# Side-chain changes in a nanobody against a tetratricopeptide repeat protein

The starting design is a nanobody that sits against the helices of a tetratricopeptide repeat protein from a Gammaproteobacteria bacterium, using all three CDR loops and part of its framework.

Target sequence: MANINSLTRMLERGQDSALLRFGLACAYLKEKPQDYQASLIQHLEQCLHLDPNYTAAYTMLAKAQIDQEAVSDAKRTLTAGIARASAQKDLQAEKTMAVFLKRISH

Starting nanobody: QVQLVESGGGLVQAGGSLRLSCAASGSTFIFELMGWYRQAPGKQRDFLAVIASDGSTAYADSVKGRFTISRDNAKNTAYLQMNSLKVEDTAVYYCAAWSDFSVTPDYWGQGTQVTVSS

Structure prediction before any mutation:
């Protein structure tokens, strides 16, 4: 039962974690407050700083970057995600992100 | 009420070919990705292939060169052409679809049995 306000209070209490940051990103995508895109990207970047193996955050971040016309950033994000998925032997995540990368590279 | 329905499964001799189809119904949009998986008895479900709406593809190394994924966006249908079939390809084959930019699919079909006899 997570909304932006409740998760932000957890963050303000010093409970910063990859899971909390991903939850905040999801809440921003759901609620879409005015100019939410910068906050969405910031939380996803911190999620990946805290846990570089957080596979779901790579595609969410890349999508947010594409929506902001930051395609070069999205390519770097997906490339990093592919490398992490490959290292974890997560074939589905690796190949899925590879197809997304091909698509935005046309 | 999105539904994916696989067809084209059955019994085939080793070295043979089959073409699987996955028709989507109840969707008013074109999926980001469509894909194929399989599950052999006693094993985990394995990724095989994925295709994006623009035709971009990726394959598991185990089937690259033998299997070809394609899609028809107008029919909201995906296909898996399976050539040079081996007994080891015996499994239930599942279609999957992604409605968003995610690593995990949102929708799964019920599966179709493929049995390759020697």
């Amino acid at each position: 039962m997570a909304n932006i306000n409740s998760l932000t209070r957890m963050l303000e209490r010093g409970q910063d974690s990859a899971l909390l940051r991903f939850g905040l990103a999801c809440a921003y995508l759901k609620e879409k407050p005015q100019d939410y895109q910068a906050s969405l990207i910031q939380h996803l970047e911190q999620c990946l700083h805290l846990d570089p193996n957080y596979t779901a955050a790579y595609t969410m971040l890349a999508k947010a970057q594409i929506d902001q016309e930051a395609v070069s950033d999205a390519k770097r994000t997906l490339t990093a995600g592919i490398a992490r998925a490959s290292a974890q032997k997560d074939l589905q995540a690796e190949k899925t992100m590879a197809v997304f990368l091909k698509r935005i590279s046309h | 009420q999105v539904q994916l329905v696989e067809s084209g499964g059955g019994l085939v001799q080793a070295g043979g070919s089959l073409r699987l189809s996955c028709a989507a119904s109840g969707s008013t949009f074109i999926f980001e990705l469509m894909g194929w998986y399989r599950q052999a008895p006693g094993k985990q479900r394995d990724f095989l292939a994925v295709i994006a709406s623009d035709g971009s593809t990726a394959y598991a190394d185990s089937v690259k060169g033998r299997f070809t994924i394609s899609r028809d966006n107008a029919k909201n249908t995906a296909y898996l052409q399976m050539n040079s079939l081996k007994v080891e390809d015996t499994a239930v084959y599942y279609c999957a679809a992604w409605s968003d930019f995610s690593v995990t699919p949102d929708y799964w079909g019920q599966g179709t049995q493929v049995t390759v006899s020697s």

Residues are numbered sequentially along each chain, without an antibody numbering scheme. In CDR3, Phe101 lies in a largely nonpolar patch of the target, and Val103 meets the target's Thr55, Gln92 and Ala93. Framework residues Tyr37 and Phe47 also gather around the target's Gln92. CDR1 reaches the target's Phe100 and Arg103, while CDR2 runs along the target from Lys95 to His106.

Every structure here is predicted, and every effect comes from a computed assessment of the interface rather than a measurement. Each round makes one change to the baseline, the best design so far.

## Round 1: S102N

Q: Ser102 in CDR3 only grazes the target's Thr59, Thr96 and Phe100. What does S102N do?

A: The change is predicted to be harmless but brings no gain, so the baseline keeps serine. Asn102 grazes the same residues, and the binder's Val103 picks up contact with the target's Thr59. This lightly engaged position probably has room for either small polar residue.

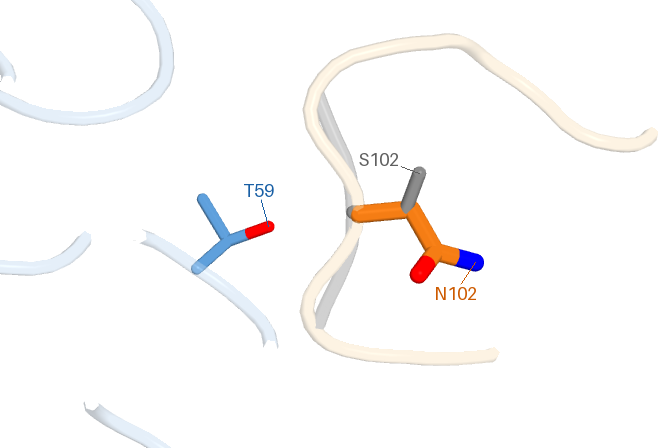
S102N beside the target's Thr59, with the old side chain in gray, the new one in orange and the target in blue. The close-ups each come from a single predicted structure, whose polar contacts are dashed; the text counts only contacts that most of the models share.

## Round 2: A52N

Q: Ala52 in CDR2 is just within reach of the target's Val99 and Arg103. How does A52N fare?

A: It is a large predicted loss, and alanine stays. The variant has no reliable modelled placement, so its contacts are unknown. The space may be too tight for a larger, polar amide.

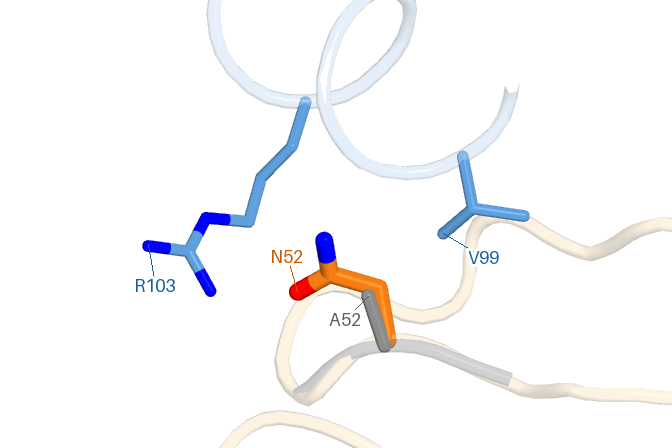
A52N overlaid on the baseline pose, with the target's Val99 and Arg103.

## Round 3: D54W

Q: Asp54 in CDR2 rests against the target's Arg103 and hydrogen-bonds to its His106. What follows from D54W?

A: The variant is expected to be a much weaker binder and is dropped. How it would sit is uncertain. A bulky, neutral ring may suit this basic stretch of the target less well than a small acid does.

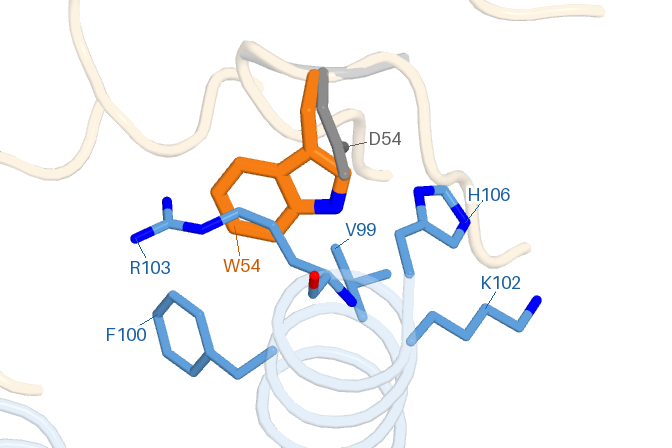
D54W overlaid on the baseline pose, near the target's Lys102, Arg103 and His106.

## Round 4: F101D

Q: Phe101 in CDR3 contacts the target's Thr59, Lys63, Ile66, Leu78 and Phe100, and has a backbone hydrogen bond to that threonine. What is the effect of F101D?

A: This change is expected to hurt badly and is not kept. No dependable complex emerges. Aspartate probably leaves the nonpolar patch uncovered while putting a charge where water cannot easily reach it.

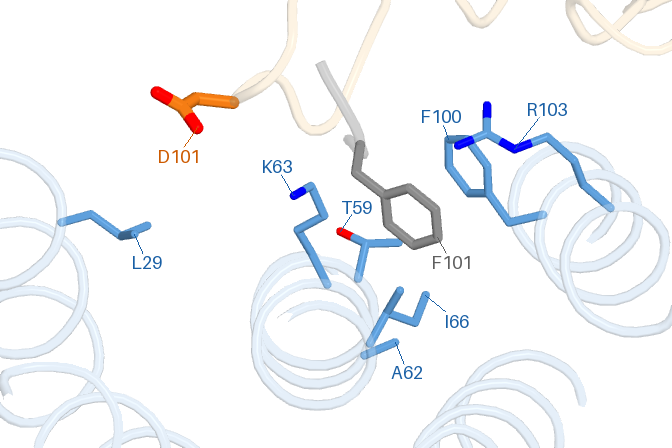
F101D overlaid on the baseline pose, among the target's Thr59, Lys63, Ile66 and Phe100.

## Round 5: L33Y

Q: Leu33 in CDR1 leans on the target's Phe100. Does L33Y help or hurt?

A: It is predicted to be very harmful, so leucine remains. The prediction settles on no clear binding arrangement. Aromatic rings can pair well, but the longer, more rigid tyrosine may not fit the space that leucine fills.

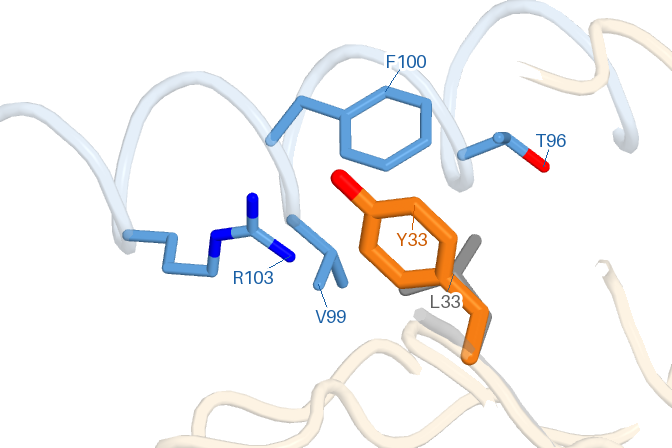
L33Y overlaid on the baseline pose, with the target's Thr96, Val99, Phe100 and Arg103.

## Round 6: F101V

Q: The binder's Phe101 reaches the target's Ile66, Leu78 and Phe100. What happens with F101V, which is also nonpolar?

A: A large predicted loss follows, and the baseline stands. The variant's placement is too uncertain to assign contacts. Nonpolar character alone seems insufficient, probably because valine is too short to span the patch.

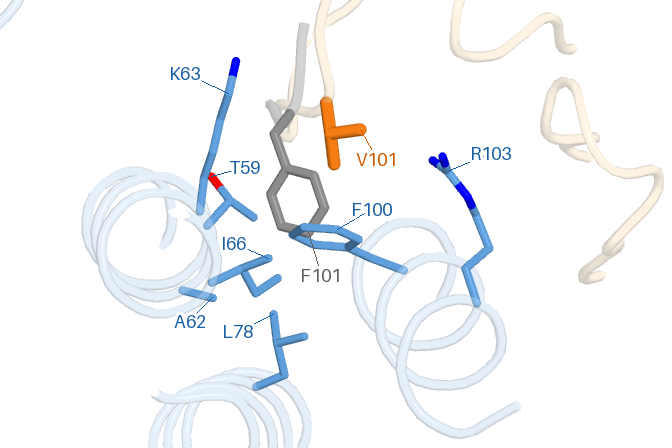
F101V among the target's Thr59, Lys63, Ile66, Leu78 and Phe100.

## Round 7: F101K

Q: The ring of the binder's Phe101 also lies against the target's Thr59 and Lys63. How does the long, flexible side chain of F101K compare?

A: The lysine variant is expected to be a far weaker binder and is set aside. It finds no convincing position on the target. Lysine lacks a broad flat face, and its charge is probably unwelcome in a nonpolar site beside the target's Lys63.

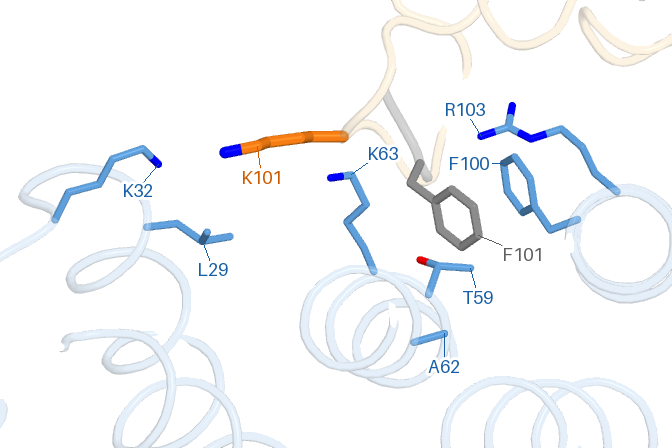
F101K overlaid on the baseline pose, near the target's Thr59, Lys63 and Phe100.

## Round 8: F101Y

Q: F101Y adds a hydroxyl to the binder ring that touches the target's Thr59, Lys63, Ile66, Leu78 and Phe100. What is the result?

A: The change is predicted to be very harmful and is not adopted. Tyr101 keeps the backbone hydrogen bond and still meets the target's Lys63, Ile66 and Phe100, but no longer fits closely against its Thr59 or Leu78. In CDR2, Val50 loses the target's Val99, while Ala52 gains the target's Arg103. A polar hydroxyl at the ring's tip may be costly to bury, shifting how the ring sits.

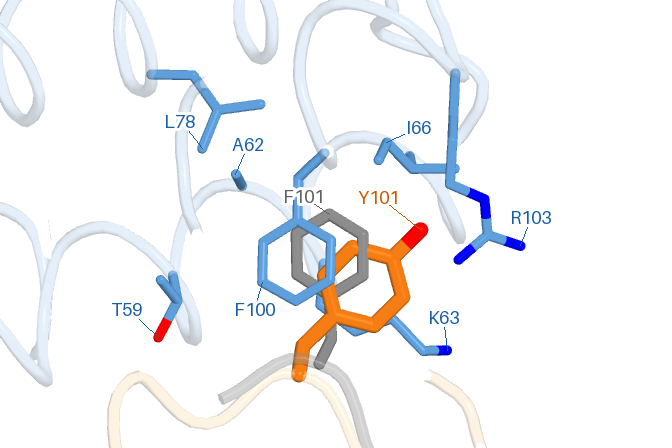
F101Y among the target's Thr59, Lys63, Ile66, Leu78 and Phe100.

## Round 9: S56A

Q: Ser56 in CDR2 lies against the target's Lys102. What comes of removing its hydroxyl with S56A?

A: This is expected to hurt, so serine is retained. Ala56 still touches the same lysine, and the binder's Ala52 gains contact with the target's Arg103. These contacts do not explain the loss.

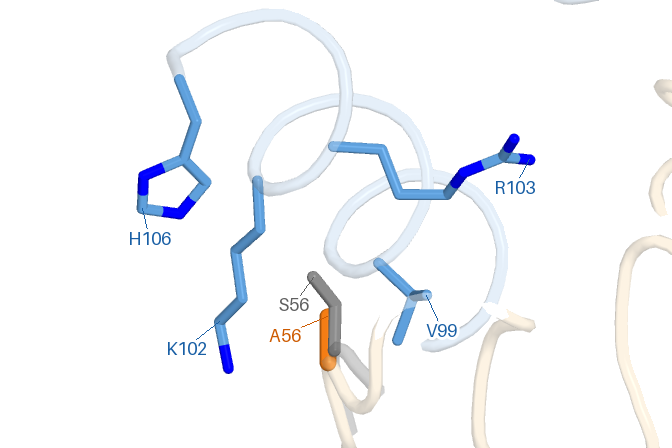
S56A with the target's Val99, Lys102, Arg103 and His106.

## Round 10: A58M

Q: Ala58 in CDR2 sets its methyl group against the target's Lys95. What does the longer side chain of A58M do?

A: The predicted loss is large, and the change is discarded. With no trustworthy model of the complex, the cause can only be inferred: the binder may lie too close to this helix to admit methionine.

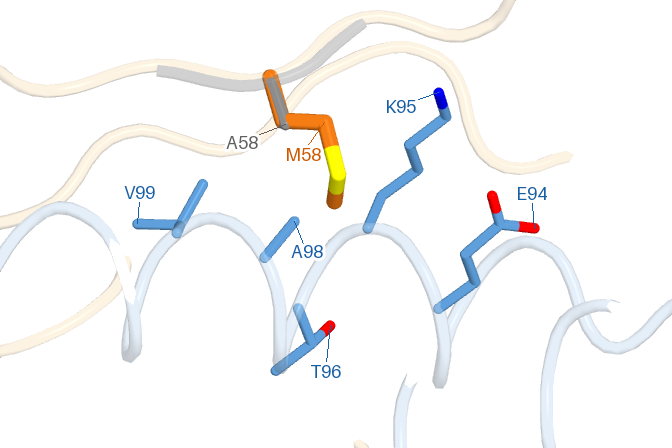
A58M overlaid on the baseline pose, near the target's Lys95, Ala98 and Val99.

## Round 11: D54Y

Q: The binder's Asp54 contacts the target's Arg103 and His106. How does D54Y turn out?

A: Tyrosine is expected to hurt greatly, leaving aspartate in place. The variant cannot be positioned with confidence. As with tryptophan here, added bulk, lost negative charge or both could be responsible.

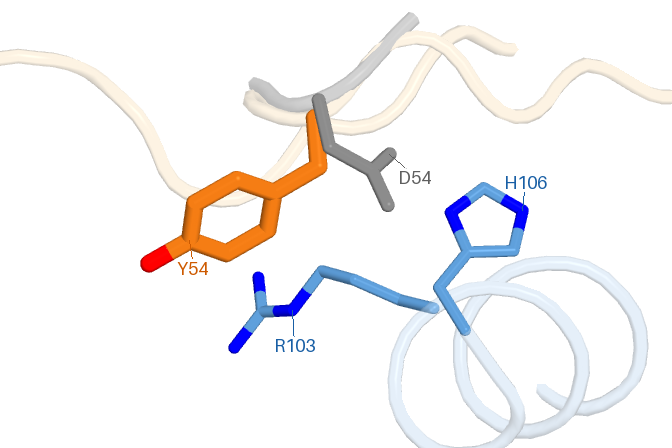
D54Y overlaid on the baseline pose, with the target's Arg103 and His106.

## Round 12: A58I

Q: A58I puts a branched side chain where the binder's Ala58 meets the target's Lys95. What is its effect?

A: This variant is expected to be a much weaker binder, so the baseline is unchanged. Its binding geometry is unresolved. Flexible methionine and branched isoleucine fare alike, which suggests that size is the difficulty.

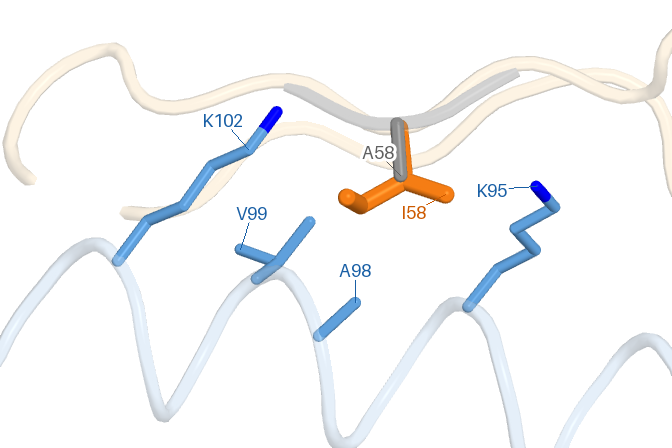
A58I overlaid on the baseline pose, with the target's Lys95, Ala98, Val99 and Lys102.

## Round 13: T57R

Q: Thr57 in CDR2 makes a backbone hydrogen bond to the target's Lys102. What happens with T57R?

A: The change is predicted to be helpful, and it joins the baseline. Arg57 keeps the backbone bond and adds no target contact of its own, though the binder's Leu33 now meets the target's Thr96. The contacts give no clear explanation, but a small adjustment in how the nanobody sits is possible.

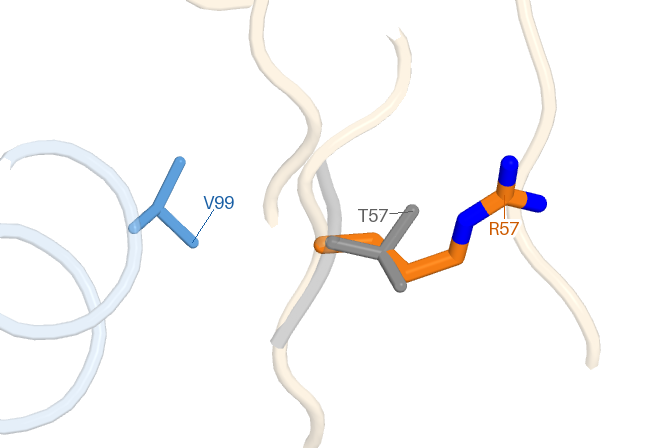
T57R with the target's Val99.

## Round 14: F101D

Q: With Arg57 in the binder, its Phe101 still covers the target's Thr59, Lys63, Ile66, Leu78 and Phe100. How does F101D fare in this setting?

A: It is again a large predicted loss and is not carried forward. No credible complex is modelled. The change in CDR2 apparently cannot offset putting a small acid into the nonpolar patch.

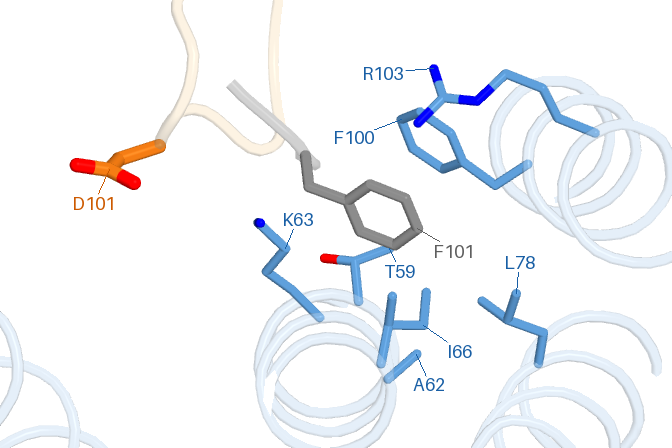
F101D overlaid on the baseline pose, among the target's Thr59, Lys63, Ile66, Leu78 and Phe100.

## Round 15: E32Y

Q: Glu32 in CDR1 forms a salt bridge with the target's Arg103. What does E32Y do?

A: The variant is expected to be a weaker binder, so glutamate stays. Tyr32 only brushes the target's Phe100 and Arg103, and the binder's Leu33 and Val103 both lose contact with the target's Thr96. The likeliest cost is the charge pair, which the ring does little to replace.

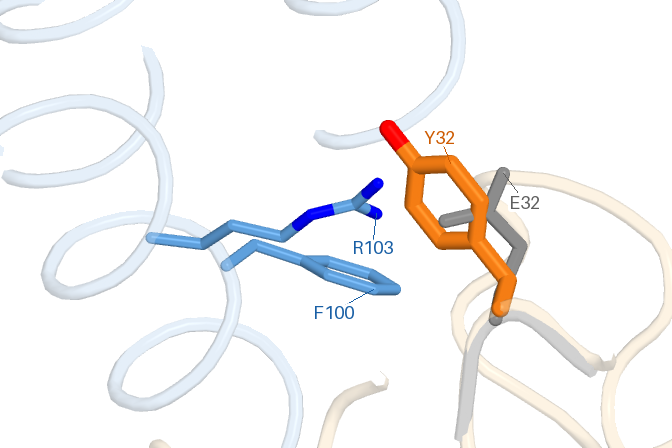
E32Y with the target's Phe100 and Arg103.

## Round 16: S56N

Q: The binder's Ser56 rests on the target's Lys102. What follows when S56N puts an amide there?

A: The change is predicted to be very harmful and is dropped. Asn56 still touches that lysine, but the binder's neighbouring Arg57 loses its backbone bond to it. The binder's Leu33 and Val103 also part from the target's Thr96. Asparagine may distort the loop, and the earlier loss with alanine suggests that both serine's small size and its hydroxyl matter.

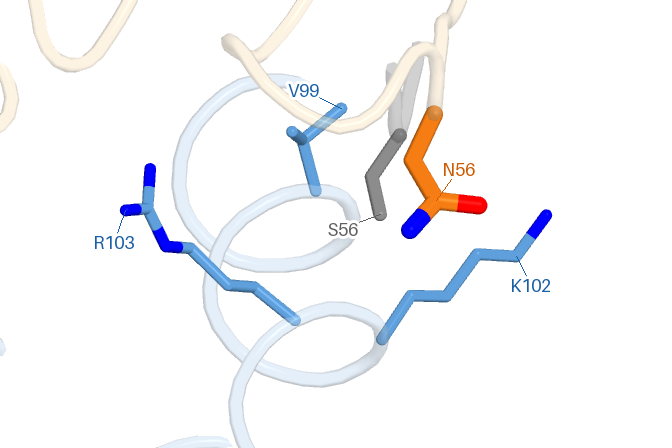
S56N with the target's Val99, Lys102 and Arg103.

## Round 17: F101W

Q: The binder's Phe101 sits among the target's Thr59, Lys63, Ile66, Leu78 and Phe100. How does the double ring of F101W compare?

A: It brings a predicted gain and becomes part of the baseline. Trp101 keeps the backbone bond to the target's Thr59 and the contacts with its Lys63 and Phe100. The ring now lies against the target's Ala62 and Ile104 in place of Thr59, Ile66 and Leu78. A broader, mostly nonpolar face with no projecting hydroxyl probably fills the patch better. The binder's Leu33 and Val103 lose the target's Thr96 here too, so those contacts seem dispensable.

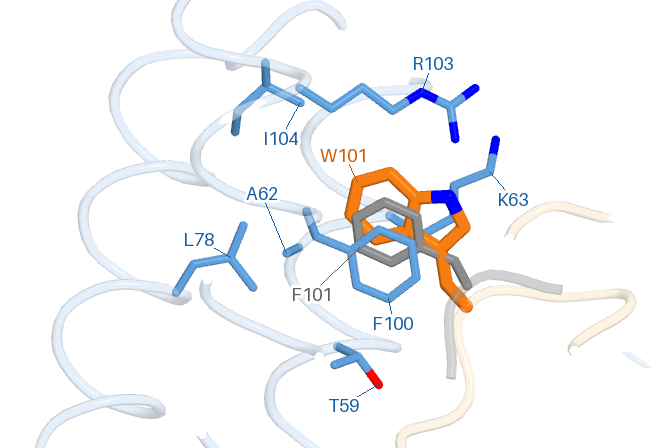
F101W among the target's Thr59, Ala62, Lys63, Phe100 and Ile104.

## The resulting design

The best design carries T57R and F101W. It is expected to be a stronger binder than the starting nanobody, and its interface is predicted with confidence.

Final nanobody: QVQLVESGGGLVQAGGSLRLSCAASGSTFIFELMGWYRQAPGKQRDFLAVIASDGSRAYADSVKGRFTISRDNAKNTAYLQMNSLKVEDTAVYYCAAWSDWSVTPDYWGQGTQVTVSS

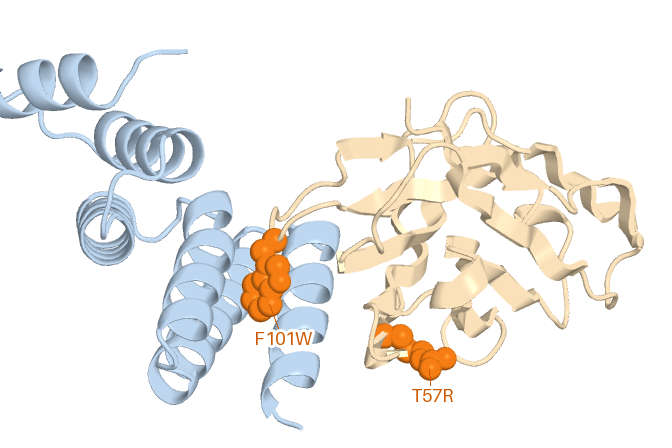
The whole final complex, with the target in pale blue, the binder in pale orange and the side chains from T57R and F101W as orange spheres.

## What this target wants from a binder

The predictions favor a large, mostly nonpolar aromatic side chain at binder position 101, set against the target's Lys63 and Phe100. Tryptophan does best and phenylalanine comes next. Valine, aspartate, lysine and even tyrosine bring large predicted losses.

Near the target's Arg103, they favor the binder's acids over the aromatic replacements tried. Glu32 supplies a salt bridge and Asp54 lies against the arginine, although its hydrogen bond to the target's His106 is absent from the final model.

Along the target helix bearing Lys95, Val99 and Lys102, the predictions favor a compact CDR2 face: alanine at 52 and 58, and serine at 56. Arginine is preferred to threonine at binder position 57, where the contact is a backbone bond. Leucine is preferred to tyrosine at binder position 33, while binder position 102 accepts serine or asparagine.

The binder's Tyr37, Phe47 and Val103 surround the target's Gln92, and the binder's Val50 covers the target's Val99, but no alternatives are tested at these positions. Overall, the predictions argue against adding bulk at binder positions 33, 52, 54, 56 and 58, giving up the salt bridge, or placing a charge or hydroxyl in the nonpolar patch.